The surface covered by the binder had two parts: a set of loops bearing exposed hydrophobic side chains and a glutamate, and the start of a neighboring helix, where an isoleucine and a tyrosine lay among lysines. It belonged to a STAS/SEC14 domain-containing protein from Thalassotalea, and the 76-residue minibinder met it with two helices.

Target sequence: MRESNASMHGYYQVSYENNIVIATLKGAWNENTAHAFSDDFKLEASALVANNWGHIVYLCDWEMGVPGVDKILESLVAWCIDNGLTHAAHVVGKSKITEKYAGKIVHSKDQIFTKQVFHDEQQALQWLSEFDYTLK

Starting binder: NGYEGLSQEEYFEETREHREAYDELYEIVEKLEEKGEDVKELRELLDKMYDYLYIDSDKFQKYYKKAEEIVEEIRQ

Here is the predicted structure of the unmutated complex.
């Protein structure tokens, strides 16, 4: 057991399928968790950066992060957009403060990058498929 | 700022309670607005609570308490 794992608070999973990077965020994050997520996200996305790609993130159980987490995630978003991310689907739960927090981190950029919020996974996947981003 | 001396666990427990309070107040404010009440000050207080979440427990609680007082005045 490594002490570095004990220094994290919150949880994530990140993977890719076909041309979509998939992430699930849970709990309240400290900076160690945000840095680890950023590194793992870039590692998974590195398989896709030769082309444009899409992203789906599940935020239903996410509880935001301590001060500083937002800047780490903003830097990750900037890297993603510079490296071929064009469309991100945010699947959100009931928490309005968490939705507000995520919305302050990720913004659409006119003609370059589009983010859209969904309460239903199937609608998010259908939307991504309109741009040829699919899990298969 | 109200977080001095807390363990990490205590800090995250208190901030979870604050997020829940924000979300509950948000729903109350939506219902008041649907009834035609003027909720402008309540929405400003929600923004203040958001700004101090994770940063200043005393200020978060100050604005939350003021919001509760306004809700009670409206409900009279």
């Amino acid at each position: 057991m490594r002490e570095s794992n004990a220094s994290m608070h919150g949880y994530y999973q990140v993977s890719y399928e076909n041309n979509i990077v998939i992430a699930t965020l849970k709990g309240a994050w400290n900076e160690n968790t945000a840095h680890a997520f950023s590194d793992d996200f870039k590692l998974e996305a590195s398989a896709l950066v030769a082309n444009n790609w899409g992203h789906i993130v599940y935020l239903c159980d996410w509880e935001m992060g301590v001060p500083g987490v937002d800047k780490i995630l903003e830097s990750l978003v900037a890297w993603c957009i510079d490296n071929g991310l064009t469309h991100a689907a945010h699947v959100v739960g009931k928490s309005k403060i968490t939705e507000k927090y995520a919305g302050k981190i990720v913004h659409s950029k006119d003609q370059i990058f589009t983010k859209q919020v969904f309460h239903d996974e199937q609608q998010a996947l259908q939307w991504l498929s309109e741009f040829d981003y699919t899990l298969k | 700022n109200g977080y001095e001396g807390l363990s990490q666990e205590e800090y995250f427990e208190e901030t979870r309670e604050h997020r829940e309070a924000y979300d509950e107040l948000y729903e109350i404010v939506e219902k008041l607005e649907e009834k035609g009440e003027d909720v402008k000050e309540l929405r400003e207080l929600l923004d203040k609570m958001y700004d101090y979440l994770y940063i200043d427990s005393d200020k978060f609680q100050k604005y939350y308490k003021k919001a509760e007082e306004i809700v009670e005045e409206i409900r009279q």

All structures and binding outcomes described here came from computation, and none was measured. Each candidate was made from the incumbent, the best design up to that point, and compared with it.

The first candidate combined Y11F, F12T and Y54F, and predicted binding was reduced. In the binder's first helix, Phe11 still lay against target Val66, but the small Thr12 gave up the contacts of Phe12 with target His9, Ala28 and Val66. In the second helix, Phe54 kept its packing but had no hydroxyl to hydrogen-bond with the backbone of target Glu63. Either loss could have mattered.

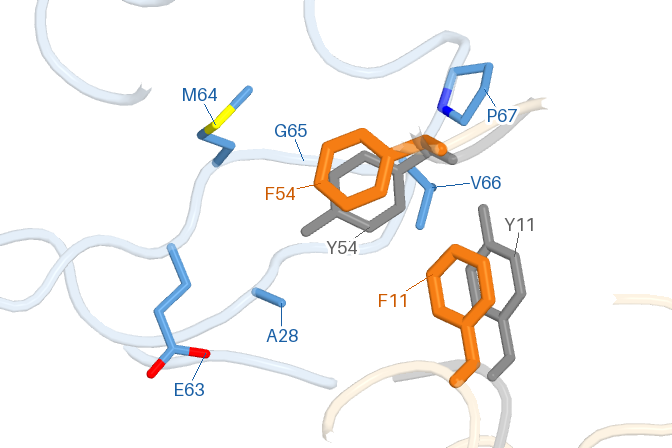
Y54F and Y11F near target Glu63, Val66 and Pro67, with old side chains in gray, new ones in orange and target residues in blue. Here and below, any dashes link polar atoms that lie close in one sampled model; the description keeps to bonds found in a majority of the models.

With R19D and D23S, predicted binding was greatly reduced. Binder Arg19 had formed a salt bridge with target Glu63 and rested against Met64 and Ile97. Binder Asp23 had hydrogen-bonded to target Ser95 and the backbone of Lys96 and Ile97, at the start of a helix, where free amide groups suit a carboxylate. The candidate could not be placed reliably on the target, so its new contacts were unknown.

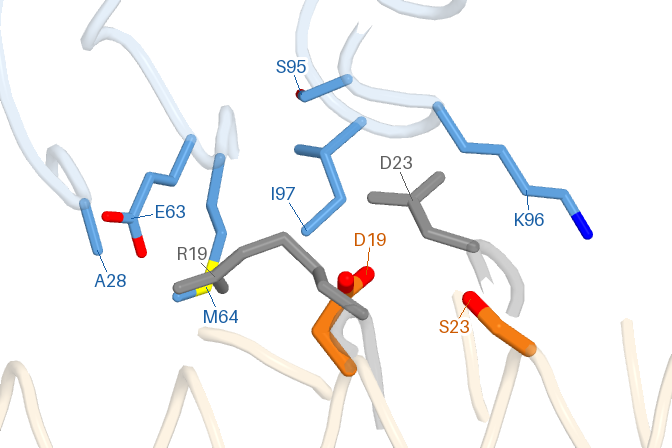
R19D and D23S beside target Glu63, Met64, Ser95, Lys96 and Ile97.

Pairing F12S with R19K also reduced predicted binding sharply, and no dependable complex emerged. Lysine preserved the charge facing target Glu63 but lacked arginine's broad hydrogen-bonding group, while serine removed the ring that had covered the target's loops.

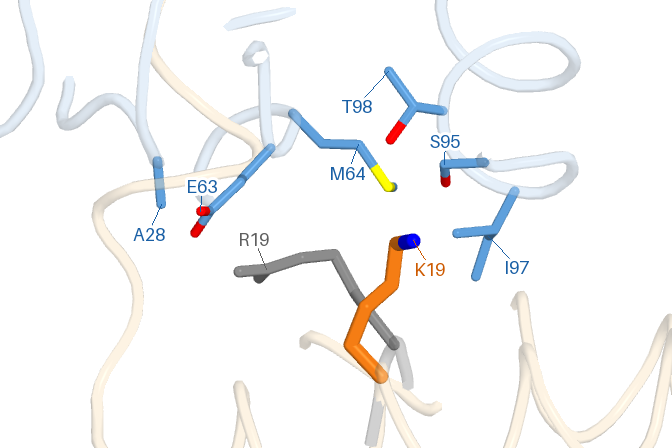
R19K laid onto the incumbent's pose, near target Glu63, Met64 and Ile97.

D23Y and Y54H together left predicted binding much reduced, with the binding position uncertain. A bulky, neutral tyrosine probably could not reproduce aspartate's hydrogen bonds around target Ser95, and histidine had less reach than Tyr54 toward the backbone of target Glu63.

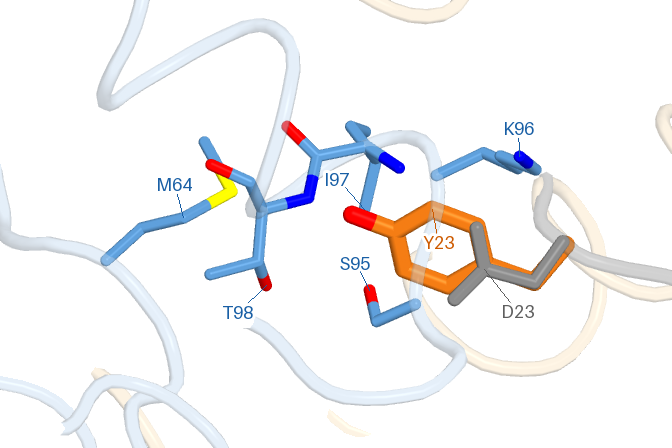
D23Y overlaid on the incumbent's pose, with target Ser95, Lys96 and Ile97.

The next candidate carried Y22V, D23Q and Y54V, and its predicted binding was greatly reduced. Short valines replaced rings that had touched target Ile97 and the loop from Met64 to Pro67, and glutamine removed the charge at binder position 23. Without a trustworthy model of the complex, these effects remained guesses.

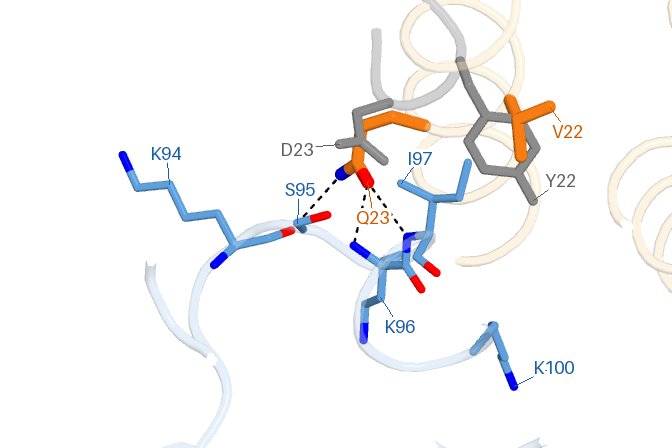
D23Q and Y22V near target Ser95, Lys96, Ile97 and Lys100.

Q8F, F12L and R19H reduced predicted binding by a wide margin. Binder Phe8 settled against target His9 and Val66, where Gln8 had only grazed the surface, but Leu12 retained just target Ala28. His19 stayed on target Met64 and Ile97 without the salt bridge to Glu63, and binder Tyr54 lost its backbone hydrogen bond. The new packing apparently did not make up for these losses.

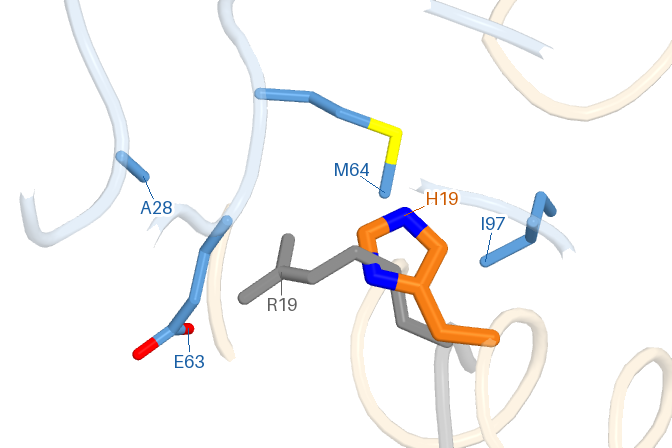
R19H among target Ala28, Glu63, Met64 and Ile97.

For Y22Q, D23N and Y50E, predicted binding was again strongly reduced, and the binder found no well-defined placement. Its Tyr50 had lain against target Ile97, Lys100, Tyr101 and Lys104. Glutamate might seem a match for the lysines, but their long hydrocarbon stems also favor nonpolar partners. The ring at binder position 22 and the charge at 23 disappeared at the same time.

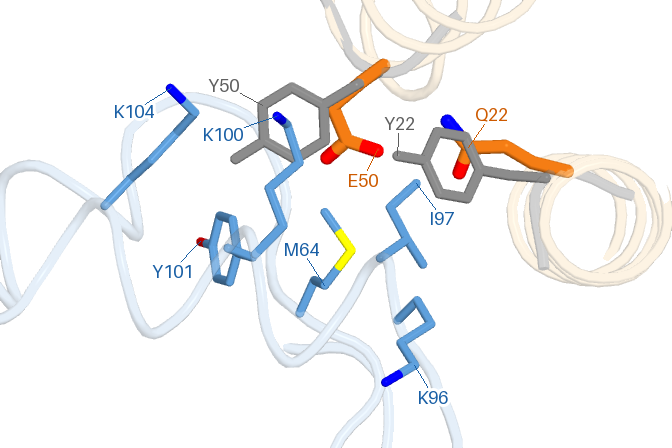
Y50E and Y22Q superimposed on the incumbent's pose, near target Ile97, Lys100, Tyr101 and Lys104.

After Q8S, R19N and Y22L, predicted binding was heavily reduced, with no reliable complex to inspect. Binder Gln8 had made little contact, so the likelier causes were the loss of arginine's reach and charge at target Glu63 and the smaller side chain offered to target Ile97.

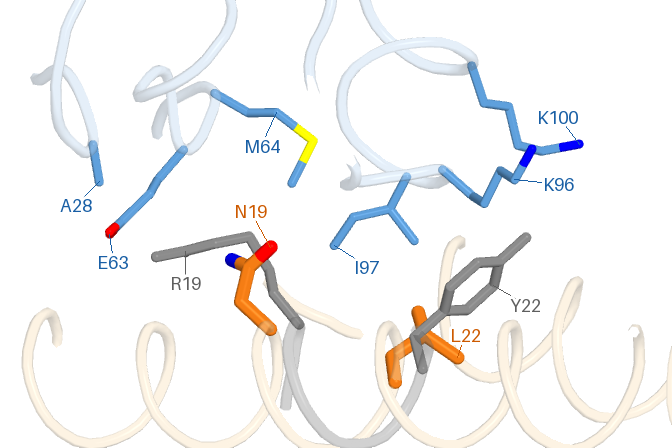
R19N and Y22L with target Glu63, Met64, Lys96 and Ile97.

D23Y returned alongside Y50I, and predicted binding was greatly reduced. Isoleucine kept binder position 50 hydrophobic, though without a flat ring. The binding arrangement was unresolved, and losing the hydrogen bonds of binder Asp23 might have been enough by itself.

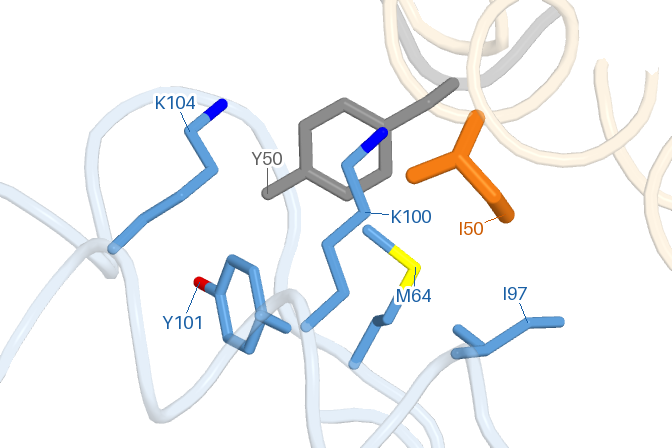
Y50I facing target Ile97, Lys100, Tyr101 and Lys104.

The replacements Y11L and Y54P reduced predicted binding. Leu11 touched target Pro67 instead of Val66, and Pro54, a residue that tends to disturb helices, kept only Pro67 of the tyrosine's partners. The binder shifted: its Gln8 gained hydrogen bonds to target Glu31 and the Pro67 backbone, but its Arg19 left target Glu63 and its Phe12 left target His9. The effects thus reached beyond the replaced sites.

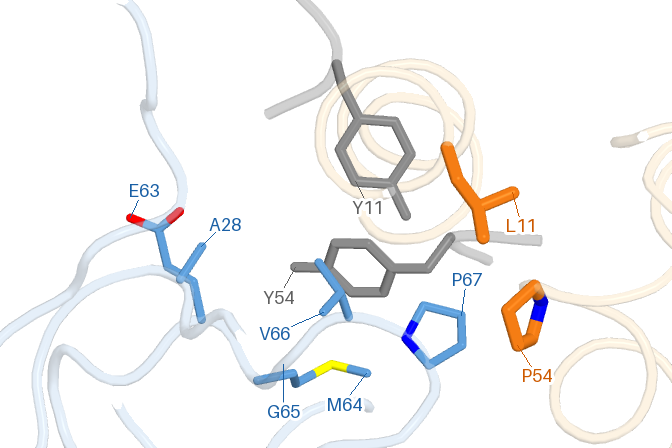
Y54P and Y11L along the target loop from Glu63 to Pro67.

A candidate with F12H, D23A and Y50L showed greatly reduced predicted binding and could not be positioned with confidence. Histidine brought polarity to a largely hydrophobic contact, alanine had no side-chain hydrogen bonds to offer target Ser95, and leucine removed the ring beside target Tyr101.

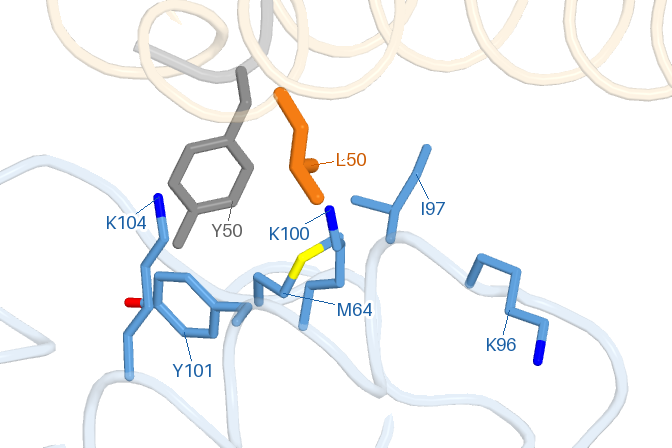
Y50L near target Ile97, Lys100, Tyr101 and Lys104.

With S7T, Y50F and L53V, predicted binding was improved. Phe50 kept the contacts with target Ile97, Lys100, Tyr101 and Lys104, suggesting that the hydroxyl was dispensable. Val53 held target Ile97 but no longer reached Met64, and binder loop position 7 had no lasting contact before or after. Elsewhere, binder Gln8 gained target His9 and binder Tyr22 gained target Lys96, while binder Tyr54 lost target Val66. These small changes did not clearly explain the gain. The candidate became the incumbent, carrying all three replacements forward.

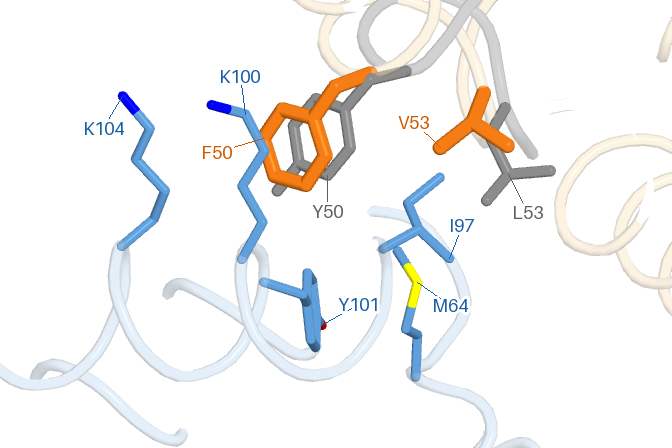
Y50F and L53V with target Met64, Ile97, Lys100, Tyr101 and Lys104.

On this background, Y22I, D23I and I55V reduced predicted binding severely, leaving no credible bound arrangement. Binder Ile55 had only brushed target Pro67, so the damage more plausibly came from removing the ring and the carboxylate that had engaged target Lys96 and Ile97.

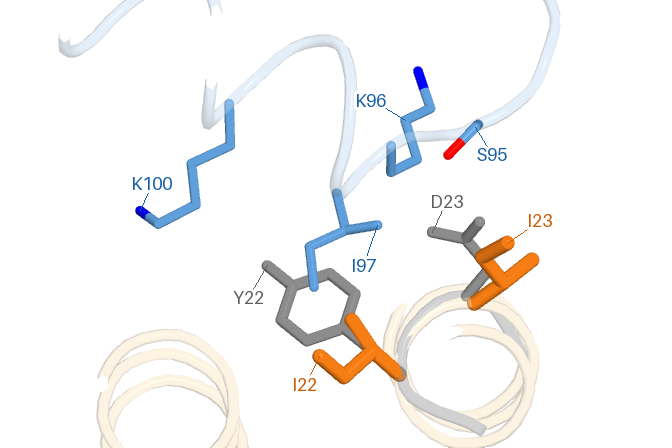
D23I and Y22I placed on the incumbent's pose, beside target Ser95, Lys96 and Ile97.

Q8E and Y54N came next, and they improved predicted binding. Glu8 hydrogen-bonded to target Asn30, where glutamine had leaned on His9. Asn54 gave up the tyrosine's contact with target Met64 but kept Pro67 and hydrogen-bonded to the backbone of Gly65, an accessible partner for a short amide. Binder Arg16 also gained a salt bridge with target Glu63, and binder Phe12 reached target Asn30. The added polar contacts probably helped, and both replacements passed into the new incumbent.

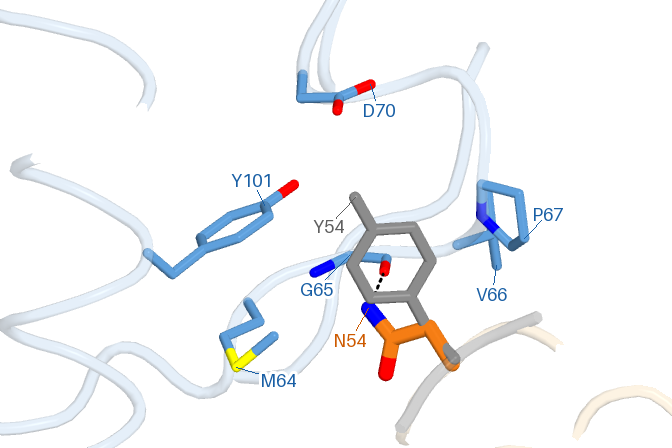
Y54N next to target Met64, Gly65, Val66 and Pro67.

Y11F, R16Y and R19E left predicted binding essentially unchanged, and the incumbent stayed. Both salt bridges to target Glu63 vanished, and Glu19 put a like charge near it. However, Glu19 still lay against target Met64 and Ile97 and hydrogen-bonded to the Met64 backbone, Tyr16 rested on target Glu63, and Phe11 kept target Val66. These contacts may have compensated, and a positive charge at binder position 19 was evidently not required in this setting.

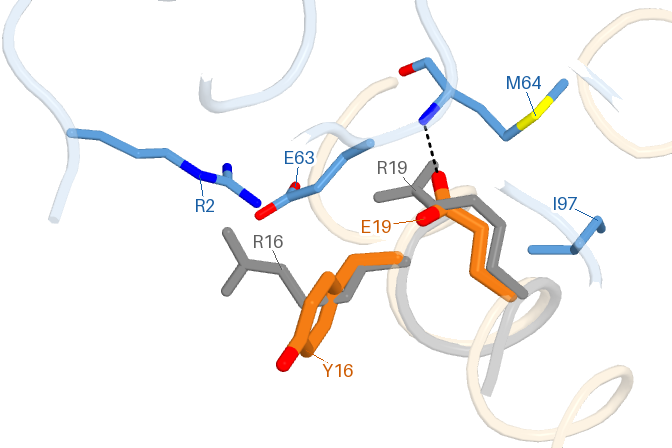
R19E and R16Y near target Arg2, Glu63, Met64 and Ile97.

When D23E, M49Q and N54Y were combined, predicted binding was greatly reduced. Glu23 preserved aspartate's hydrogen bonds, binder position 49 stayed out of contact, and Tyr54 bonded to the target backbone at Glu63 instead of Gly65. Meanwhile, target Glu63 lost its salt bridge with binder Arg16 and its backbone hydrogen bond with binder Arg19. The longer side chains may have disturbed the fit, although the contacts hardly explained so large a drop.

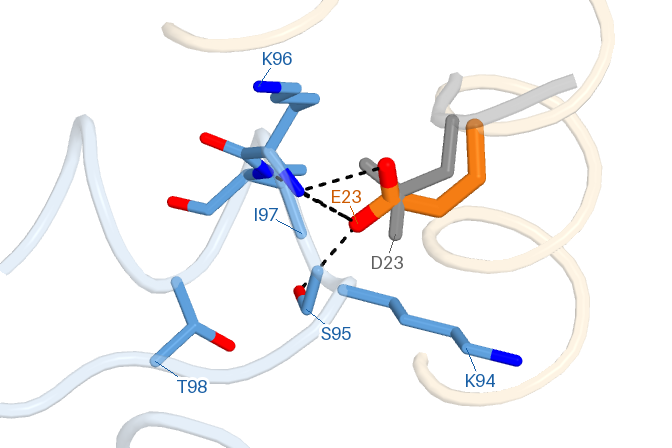
D23E beside target Ser95, Lys96 and Ile97.

With T15V, A21Q and K40S, predicted binding was about the same. None of these binder positions touched the target consistently before or after. Some extra packing appeared elsewhere, on target His9, Met64 and Pro67, but the replacements were not kept.

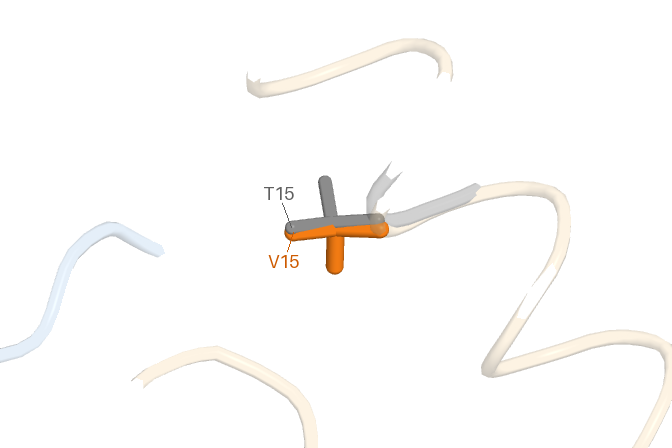
T15V, with no target residue close enough to be drawn.

The best design overall therefore carried S7T, Q8E, Y50F, L53V and Y54N. Its predicted binding was greatly improved over the start, and its interface was modelled with confidence.

Final binder: NGYEGLTEEEYFEETREHREAYDELYEIVEKLEEKGEDVKELRELLDKMFDYVNIDSDKFQKYYKKAEEIVEEIRQ

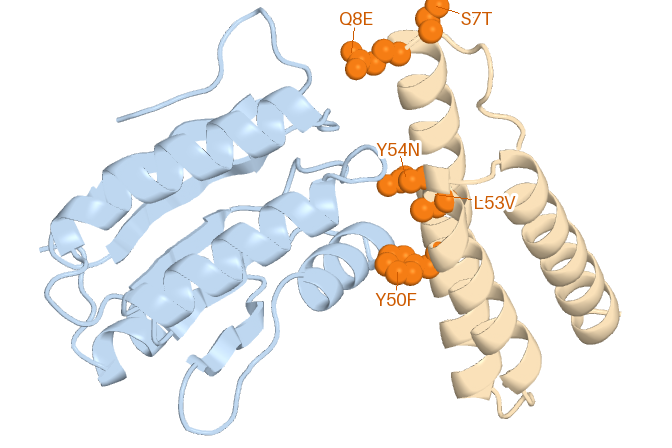
The final complex, with the target in pale blue, the binder in pale orange and side chains that differ from the start as orange spheres.

At the target's helix, the predictions favored a short carboxylate, binder Asp23, bonded to target Ser95 and the backbone of Lys96 and Ile97. Every candidate that replaced it fared far worse, although none changed it alone. Around it they favored rings at binder positions 22 and 50 against target Ile97 and the lysine stems, with a small hydrophobic residue sufficient at 53. Binder Tyr26 on target Lys96 and binder Asp47, paired with target Lys100, completed this patch but were never varied.

At the target's loops, the predictions favored phenylalanine at binder position 12, an aromatic residue at 11, and hydrogen-bonding side chains at 8 and 54, where glutamate and asparagine succeeded together. Binder Arg16 and Arg19 suited target Glu63, though a combination with other packing and backbone bonding did about as well. The changes to avoid, as far as combined replacements could show, were altering Asp23, shortening Arg19 without compensating contacts, putting proline at 54, and trading the rings at 12, 22 and 50 for smaller or more polar side chains.